# Mutating a minibinder against a Cytophagales tetratricopeptide repeat protein

A helical phenylalanine stood out at the site on this target, a tetratricopeptide repeat protein from Cytophagales, where its ring met both interface helices of a 92-residue minibinder. All structures and effects on binding described here were predicted by a model, and none was measured at the bench.

Target sequence: MNQDRINQLKKFIEEDPNDPFPKYALALEHLKDNKTISRQLFEELLEKHPDYLGTYYHAAALFAELDEFDIAEDIYKRGIDQAKNQKDAHSLKELQSAYLNFQFEN

Starting design: SEEDEAWLAALQLLALIKRVAGPNDGLVPEVKRIFEEFIRNGGRPSPEFVRKLEDVVDRLGERIDDESARAVLSNLKEKFGAALRRLERRAQ

Backbone model:
């Protein structure tokens, strides 16, 4: 966790609250040390910015780590559908691979 | 660490672009896309990732005359250069 990055990301959020990018980056900053904050940010991103593909991989992994397996599976499936809708082959491949690993481990 | 340095430097570059060229400048979405690719690669920057950021630094530098902005930009270029040298050592 890096405080200088967090401060800069908070400034970006203040400047444009409708931009998903700094919320996504901020969720990643808190991922190891403040999972409650990361969870809240990912939930907001999933609700308000379902077309922002970056969210799905990391949010699903967090919920799986928290033993929220039903929620994690739903997020993987939603991300795969969204990547297909956007025709984003790279994101689709990453999400499909991550989902398979999730199913194997859980 | 290299990921920490690359992350912070990319955010500082984005802030500088917004300040000197405006929040709607075409470099803004470009840097965001580069950063998102970095995150998708597990937060491990590649030499290509760093070279893309250096290219943005150079292109912004051609467009500004602000002395304090140039100093920040020069510092960012230096950080990206150091990161690139470390990444190239690791690839060996």
């Amino acid at each position: 966790m890096n405080q200088d990055r967090i401060n800069q990301l908070k400034k970006f959020i203040e400047e444009d609250p409708n931009d998903p990018f700094p919320k996504y980056a901020l969720a990643l900053e808190h991922l190891k040390d403040n999972k409650t904050i990361s969870r809240q940010l990912f939930e907001e991103l999933l609700e308000k910015h379902p077309d922002y593909l970056g969210t799905y991989y990391h949010a699903a992994a967090l919920f799986a780590e928290l033993d929220e397996f039903d929620i994690a599976e739903d997020i993987y499936k939603r991300g795969i559908d969204q990547a297909k809708n956007q025709k984003d082959a790279h994101s689709l491949k990453e999400l499909q691979s991550a989902y398979l690993n999730f199913q194997f481990e859980n | 660490s290299e990921e920490d340095e690359a992350w912070l430097a990319a955010l500082q570059l984005l802030a500088l672009i917004k300040r000197v060229a405006g929040p709607n400048d075409g470099l803004v979405p470009e840097v965001k896309r580069i950063f998102e690719e970095f995150i998708r690669n597990g937060g491990r920057p590649s030499p290509e990732f760093v070279r893309k950021l250096e290219d943005v630094v150079d292109r912004l530098g051609e467009r500004i005359d602000d002395e304090s902005a140039r100093a920040v930009l020069s510092n960012l270029k230096e950080k990206f250069g150091a990161a690139l040298r470390r990444l190239e050592r690791r690839a060996q």

That phenylalanine was target F21. Binder helix 1 ran from target R5 toward F12 and F21, while helix 2 passed over F21 and reached target Y24 and L28.

## Design 1: F38Y/I39F

With F38Y/I39F in helix 2, predicted binding was stronger than for the starting design. Binder I39 had rested against target Y24 and L28, and the broader phenylalanine also reached A25. Position 38 had no steady target contact before or after. Better hydrophobic coverage at 39 was a plausible cause, although neither mutation was tried alone. Both were carried forward in the running best.

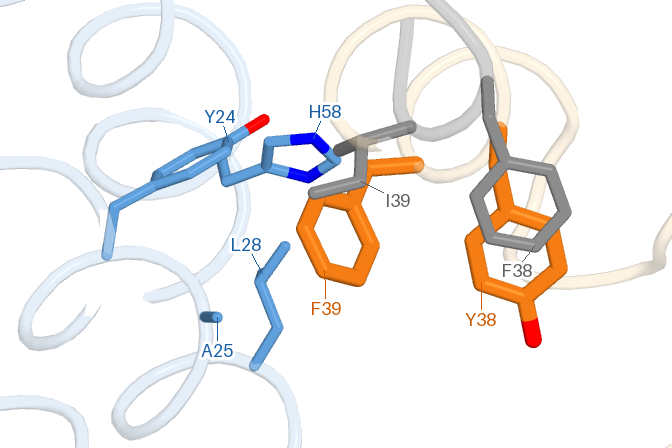
Binder I39F and F38Y with target Y24, A25, L28 and H58, showing old side chains in gray, new ones in orange and target residues in blue. Each close-up shows one of several predicted models, with close polar atoms joined by dashes; the discussion ignores those that don't recur across predictions.

## Design 2: L11E

L11E was computed to be strongly unfavorable relative to the running best. On helix 1, the leucine had nestled among target R5, Q8, L9 and F12, but with glutamate the binder could not be placed reliably. Burying a carboxylate beside L9 and F12 probably cost more than the nearby arginine could repay. L11 stayed.

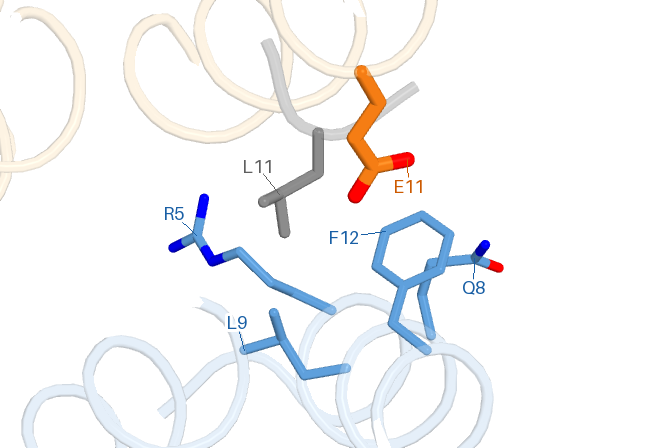
Binder L11E with target R5, Q8, L9 and F12.

## Design 3: L14F/F39K

Predicted binding became much weaker with L14F/F39K, and the pair was dropped. Binder L14 had touched target F12 and F21, while F39 had covered Y24, A25 and L28. The mutant had no dependable bound arrangement. Crowding at 14 or a charge on the nonpolar patch at 39 could each have been responsible.

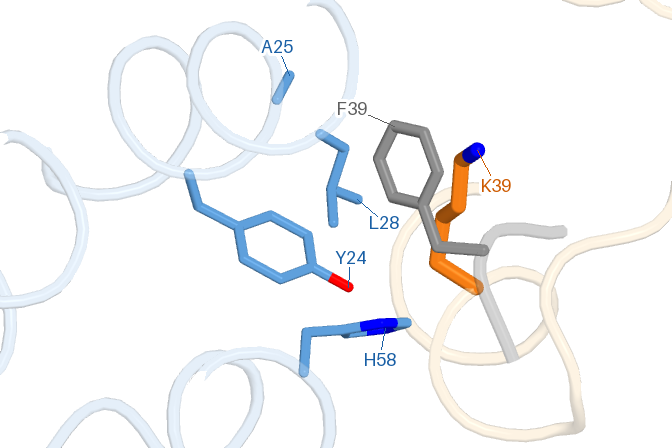
Binder F39K beside target Y24, A25, L28 and H58.

## Design 4: W7F

The helix 1 mutation W7F was computed to be favorable and joined the running best. Tryptophan and phenylalanine both lay against target R5, whose long side chain and flat guanidinium group make a good partner for an aromatic ring. The smaller ring may have fitted more easily, but the unchanged contact did not explain the gain.

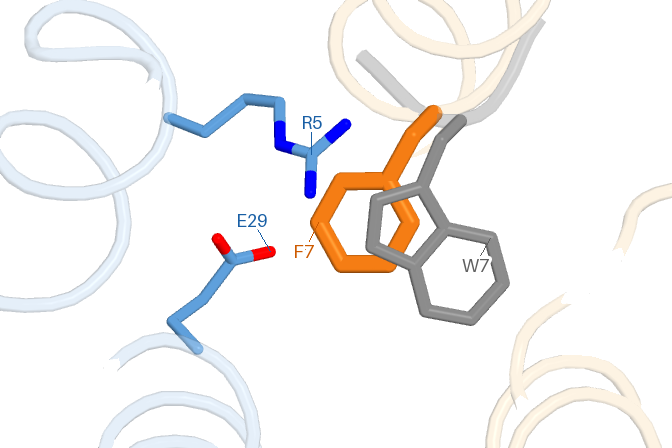
Binder W7F with target R5 and E29.

## Design 5: K32Q/F35W

K32Q/F35W made predicted binding far weaker and was not kept. In the running best, both helix 2 residues touched target F21, and K32 also formed a salt bridge with target D19. No trustworthy placement emerged for the mutant. Glutamine removed the positive charge and tryptophan added bulk beside F21, but their effects could not be separated.

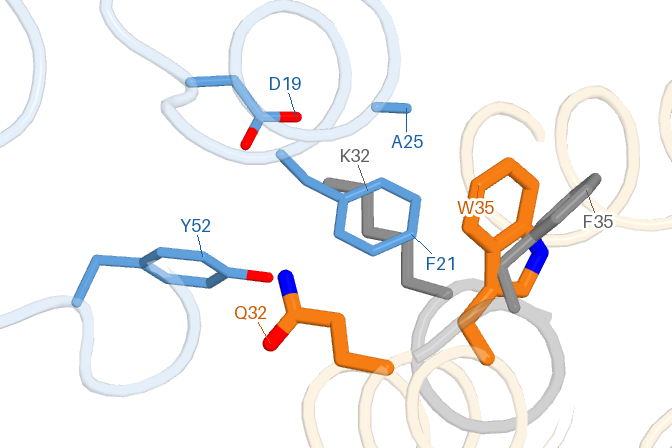
Binder K32Q and F35W with target D19, F21, A25 and Y52.

## Design 6: K32L

For K32L, predicted binding was weaker, so lysine remained. Leucine preserved the contact with target F21 but could not pair with the loop residue D19. Binder K18 took up a salt bridge to D19, while binder E36 lost its hydrogen bond to target Y52. Lysine seemed to suit position 32 by offering both a hydrocarbon stem for the ring and a charged tip for the acid.

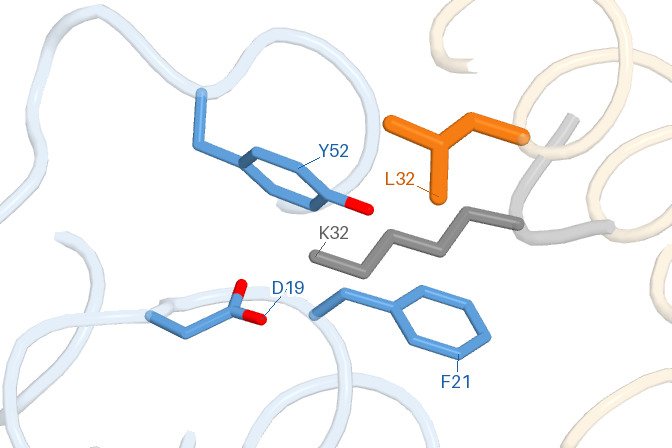
Binder K32L near target D19, F21 and Y52.

## Design 7: F39A

F39A was computed to be unfavorable and was set aside. Alanine still touched target Y24 but fell short of A25 and L28, which the phenylalanine had reached. Leaving that hydrophobic surface uncovered was the likely cost.

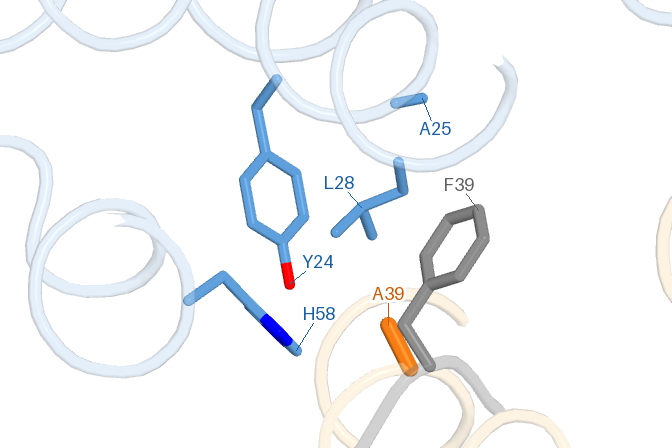
Binder F39A with target Y24, A25, L28 and H58.

## Design 8: D4T

Predicted binding was about the same after the binder mutation D4T. Near the start of helix 1, the aspartate's salt bridge to target R5 gave way to a hydrogen bond from threonine to target N2. One polar interaction may have offset the other, or neither mattered much. The running best kept aspartate.

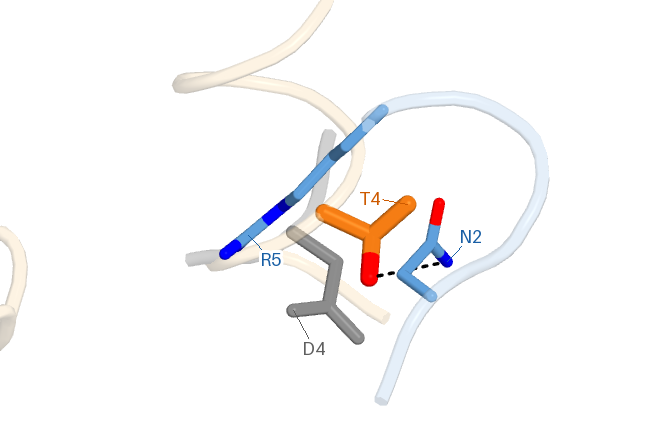
Binder D4T with target N2 and R5.

## Design 9: A15R/F39E

Together, A15R/F39E were computed to be highly unfavorable, and neither was retained. Binder R15 kept alanine's contact with target F12 and added a hydrogen bond to target Q8 and a salt bridge to target E15. Binder E39 still touched target L28, but it lost Y24 and A25 and sat close to the like charge of E29. Repulsion and lost packing probably outweighed the new polar contacts, though the arginine's own effect remained unknown.

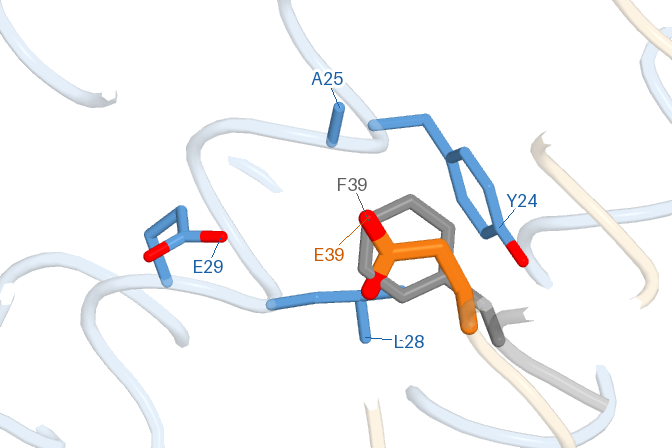
Binder F39E beside target Y24, A25, L28 and E29.

## Design 10: L11T/F39M

L11T/F39M left predicted binding much weaker than for the running best. Threonine at 11 held on to target Q8 and F12 but lost R5 and L9. Methionine at 39 kept target A25 and L28 but lost Y24. Packing thus thinned on both binder helices, and either loss may have contributed. Both mutations were discarded.

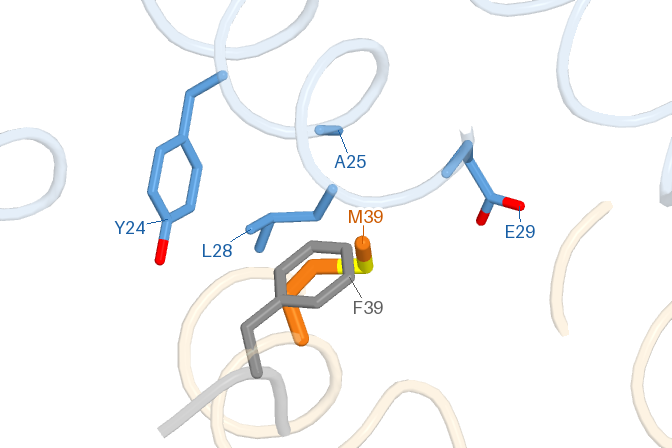
Binder F39M with target Y24, A25, L28 and E29.

## Design 11: L11F/F35Y

Far weaker predicted binding followed L11F/F35Y, leaving the running best unchanged. Binder F11 kept target L9 and F12 but traded R5 and Q8 for F21, P22 and A25, while Y35 touched F21 as its predecessor had. The binder shifted, and its L14 and A15 came away from target F12. The extra bulk may have disturbed the neighboring fit, although neither mutation could be blamed alone.

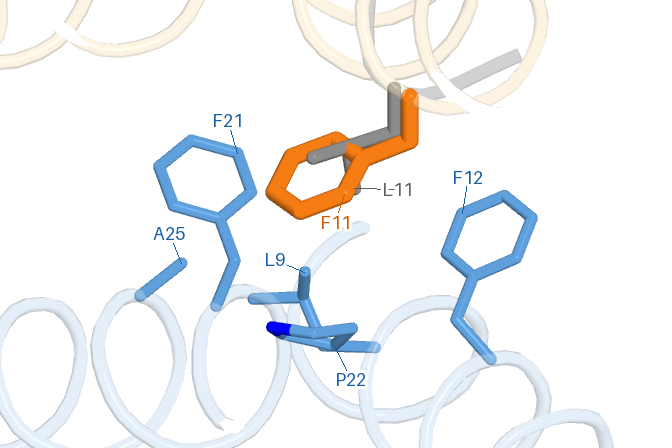
Binder L11F, with the old binder laid onto the new pose, among target L9, F12, F21, P22 and A25.

## Design 12: L8T

L8T was computed to be very unfavorable and went no further. The helix 1 leucine had leaned on target D4 and R5, whereas threonine only grazed those residues and N2. Even charged residues offer carbon surfaces for packing, and threonine was probably too short to use them. Its lower helix propensity may also have mattered.

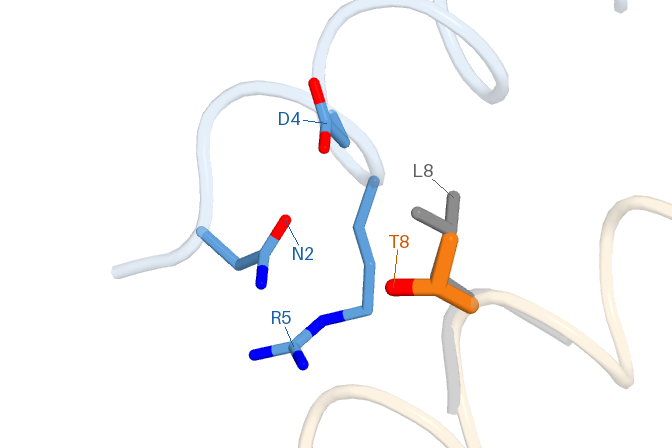
Binder L8T near target N2, D4 and R5.

## Design 13: F7M/L8M

F7M/L8M left predicted binding essentially unchanged and was not adopted. Binder M7 lay against target R5, and M8 against target D4 and R5, just as the earlier side chains had. Alongside L8T, this suggested that the region accepted different nonpolar shapes with enough reach, though opposing effects could have cancelled.

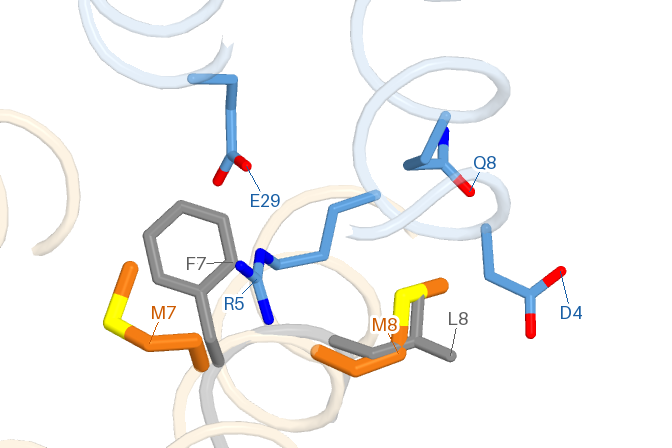
Binder L8M and F7M with target D4, R5, Q8 and E29.

## Design 14: F39L

With F39L, predicted binding was much weaker, and phenylalanine stayed. Leucine still met target Y24, A25 and L28, while elsewhere binder L11 lost target R5 and binder E36 gained target F21. A flat ring may have matched the patch better than a branched chain. The contacts did not explain why leucine cost more than alanine had.

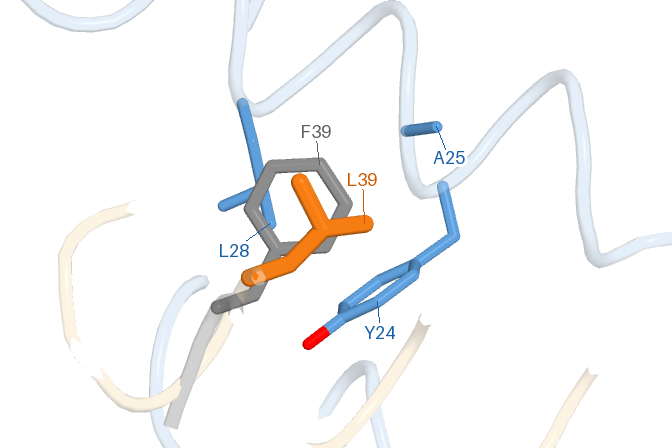
Binder F39L with target Y24, A25 and L28.

## Design 15: K32F

The mutation K32F was computed to be strongly unfavorable and was rejected. The ring touched target F21 and Y52, but the salt bridge from position 32 to target D19 disappeared, as did the hydrogen bond from binder E36 to Y52. Binder D4 also approached the like charge of target D4. As with K32L, nonpolar contact apparently could not replace lysine's charge pairing.

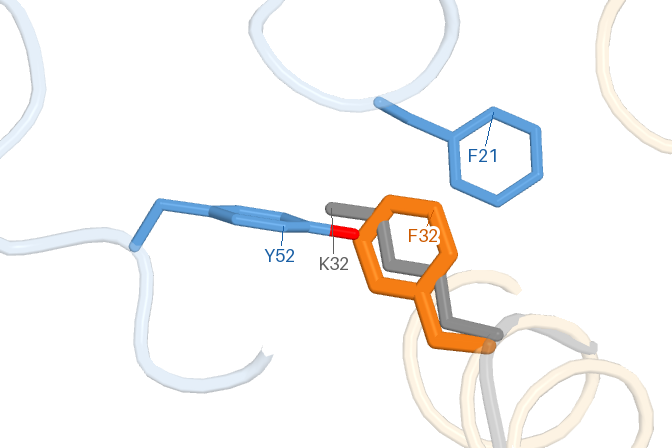
Binder K32F beside target F21 and Y52, with the old binder laid onto the new pose.

## Design 16: F39Y

Predicted binding was stronger with F39Y, which entered the running best. Tyrosine preserved the ring's contacts with target Y24, A25 and L28, and it also touched and hydrogen-bonded to E29. Elsewhere, binder D4 gained a hydrogen bond to target N2 and binder K18 a salt bridge to target D19, while binder L11 lost target R5. The hydroxyl probably helped by engaging the acidic rim of the patch without sacrificing aromatic packing.

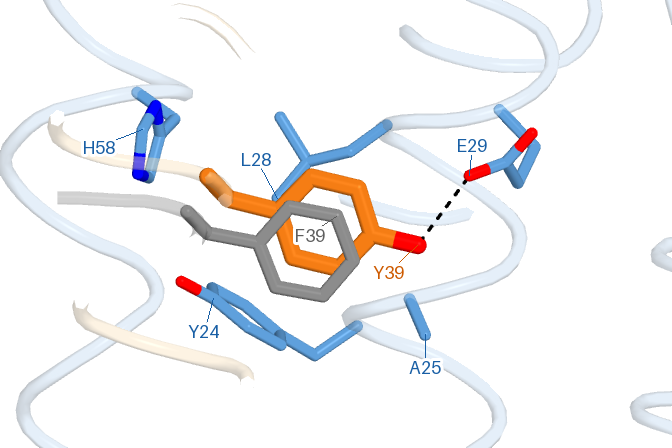
Binder F39Y with target Y24, A25, L28, E29 and H58.

## The resulting design: W7F/F38Y/I39Y

Design 16 was the overall best, differing from the start by W7F/F38Y/I39Y. Its predicted binding was far stronger than the starting design's, and its interface was modelled with confidence. In that complex, binder Y38 hydrogen-bonded to target R5, and binder R40 lay against target Y57 and H58, with a hydrogen bond to Y57 and a salt bridge to E94.

Final sequence: SEEDEAFLAALQLLALIKRVAGPNDGLVPEVKRIFEEYYRNGGRPSPEFVRKLEDVVDRLGERIDDESARAVLSNLKEKFGAALRRLERRAQ

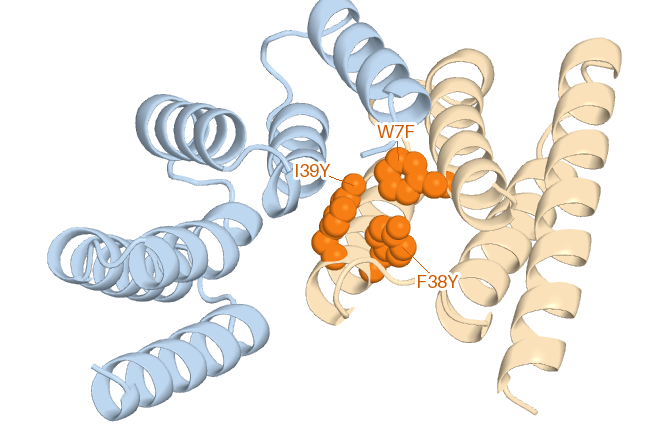
The whole final complex, with the target in pale blue, the binder in pale orange and side chains that differ from the start as orange spheres.

## What this target wants from a binder

On binder helix 2, the predictions favored an aromatic ring at 39 over target Y24, A25 and L28, best of all a tyrosine that also reached E29. At 32 they favored lysine, which touched target F21 while pairing with D19.

On helix 1, they favored leucine at 11 against target L9, and a nonpolar side chain at 8 long enough to reach target D4 and R5. Phenylalanine was preferred to tryptophan at 7, and methionines at 7 and 8 were tolerated together. Binder L14 and F35 completed the packing around target F21. Larger residues there appeared only in unfavorable pairs, so their individual needs remained uncertain.

The changes to avoid, by these predictions, were glutamate at 11, threonine at 8, leucine or phenylalanine at 32, and loss of the ring at 39. Touching more of the target was no guarantee of stronger predicted binding, particularly when the binder shifted or gave up its lysine's salt bridge.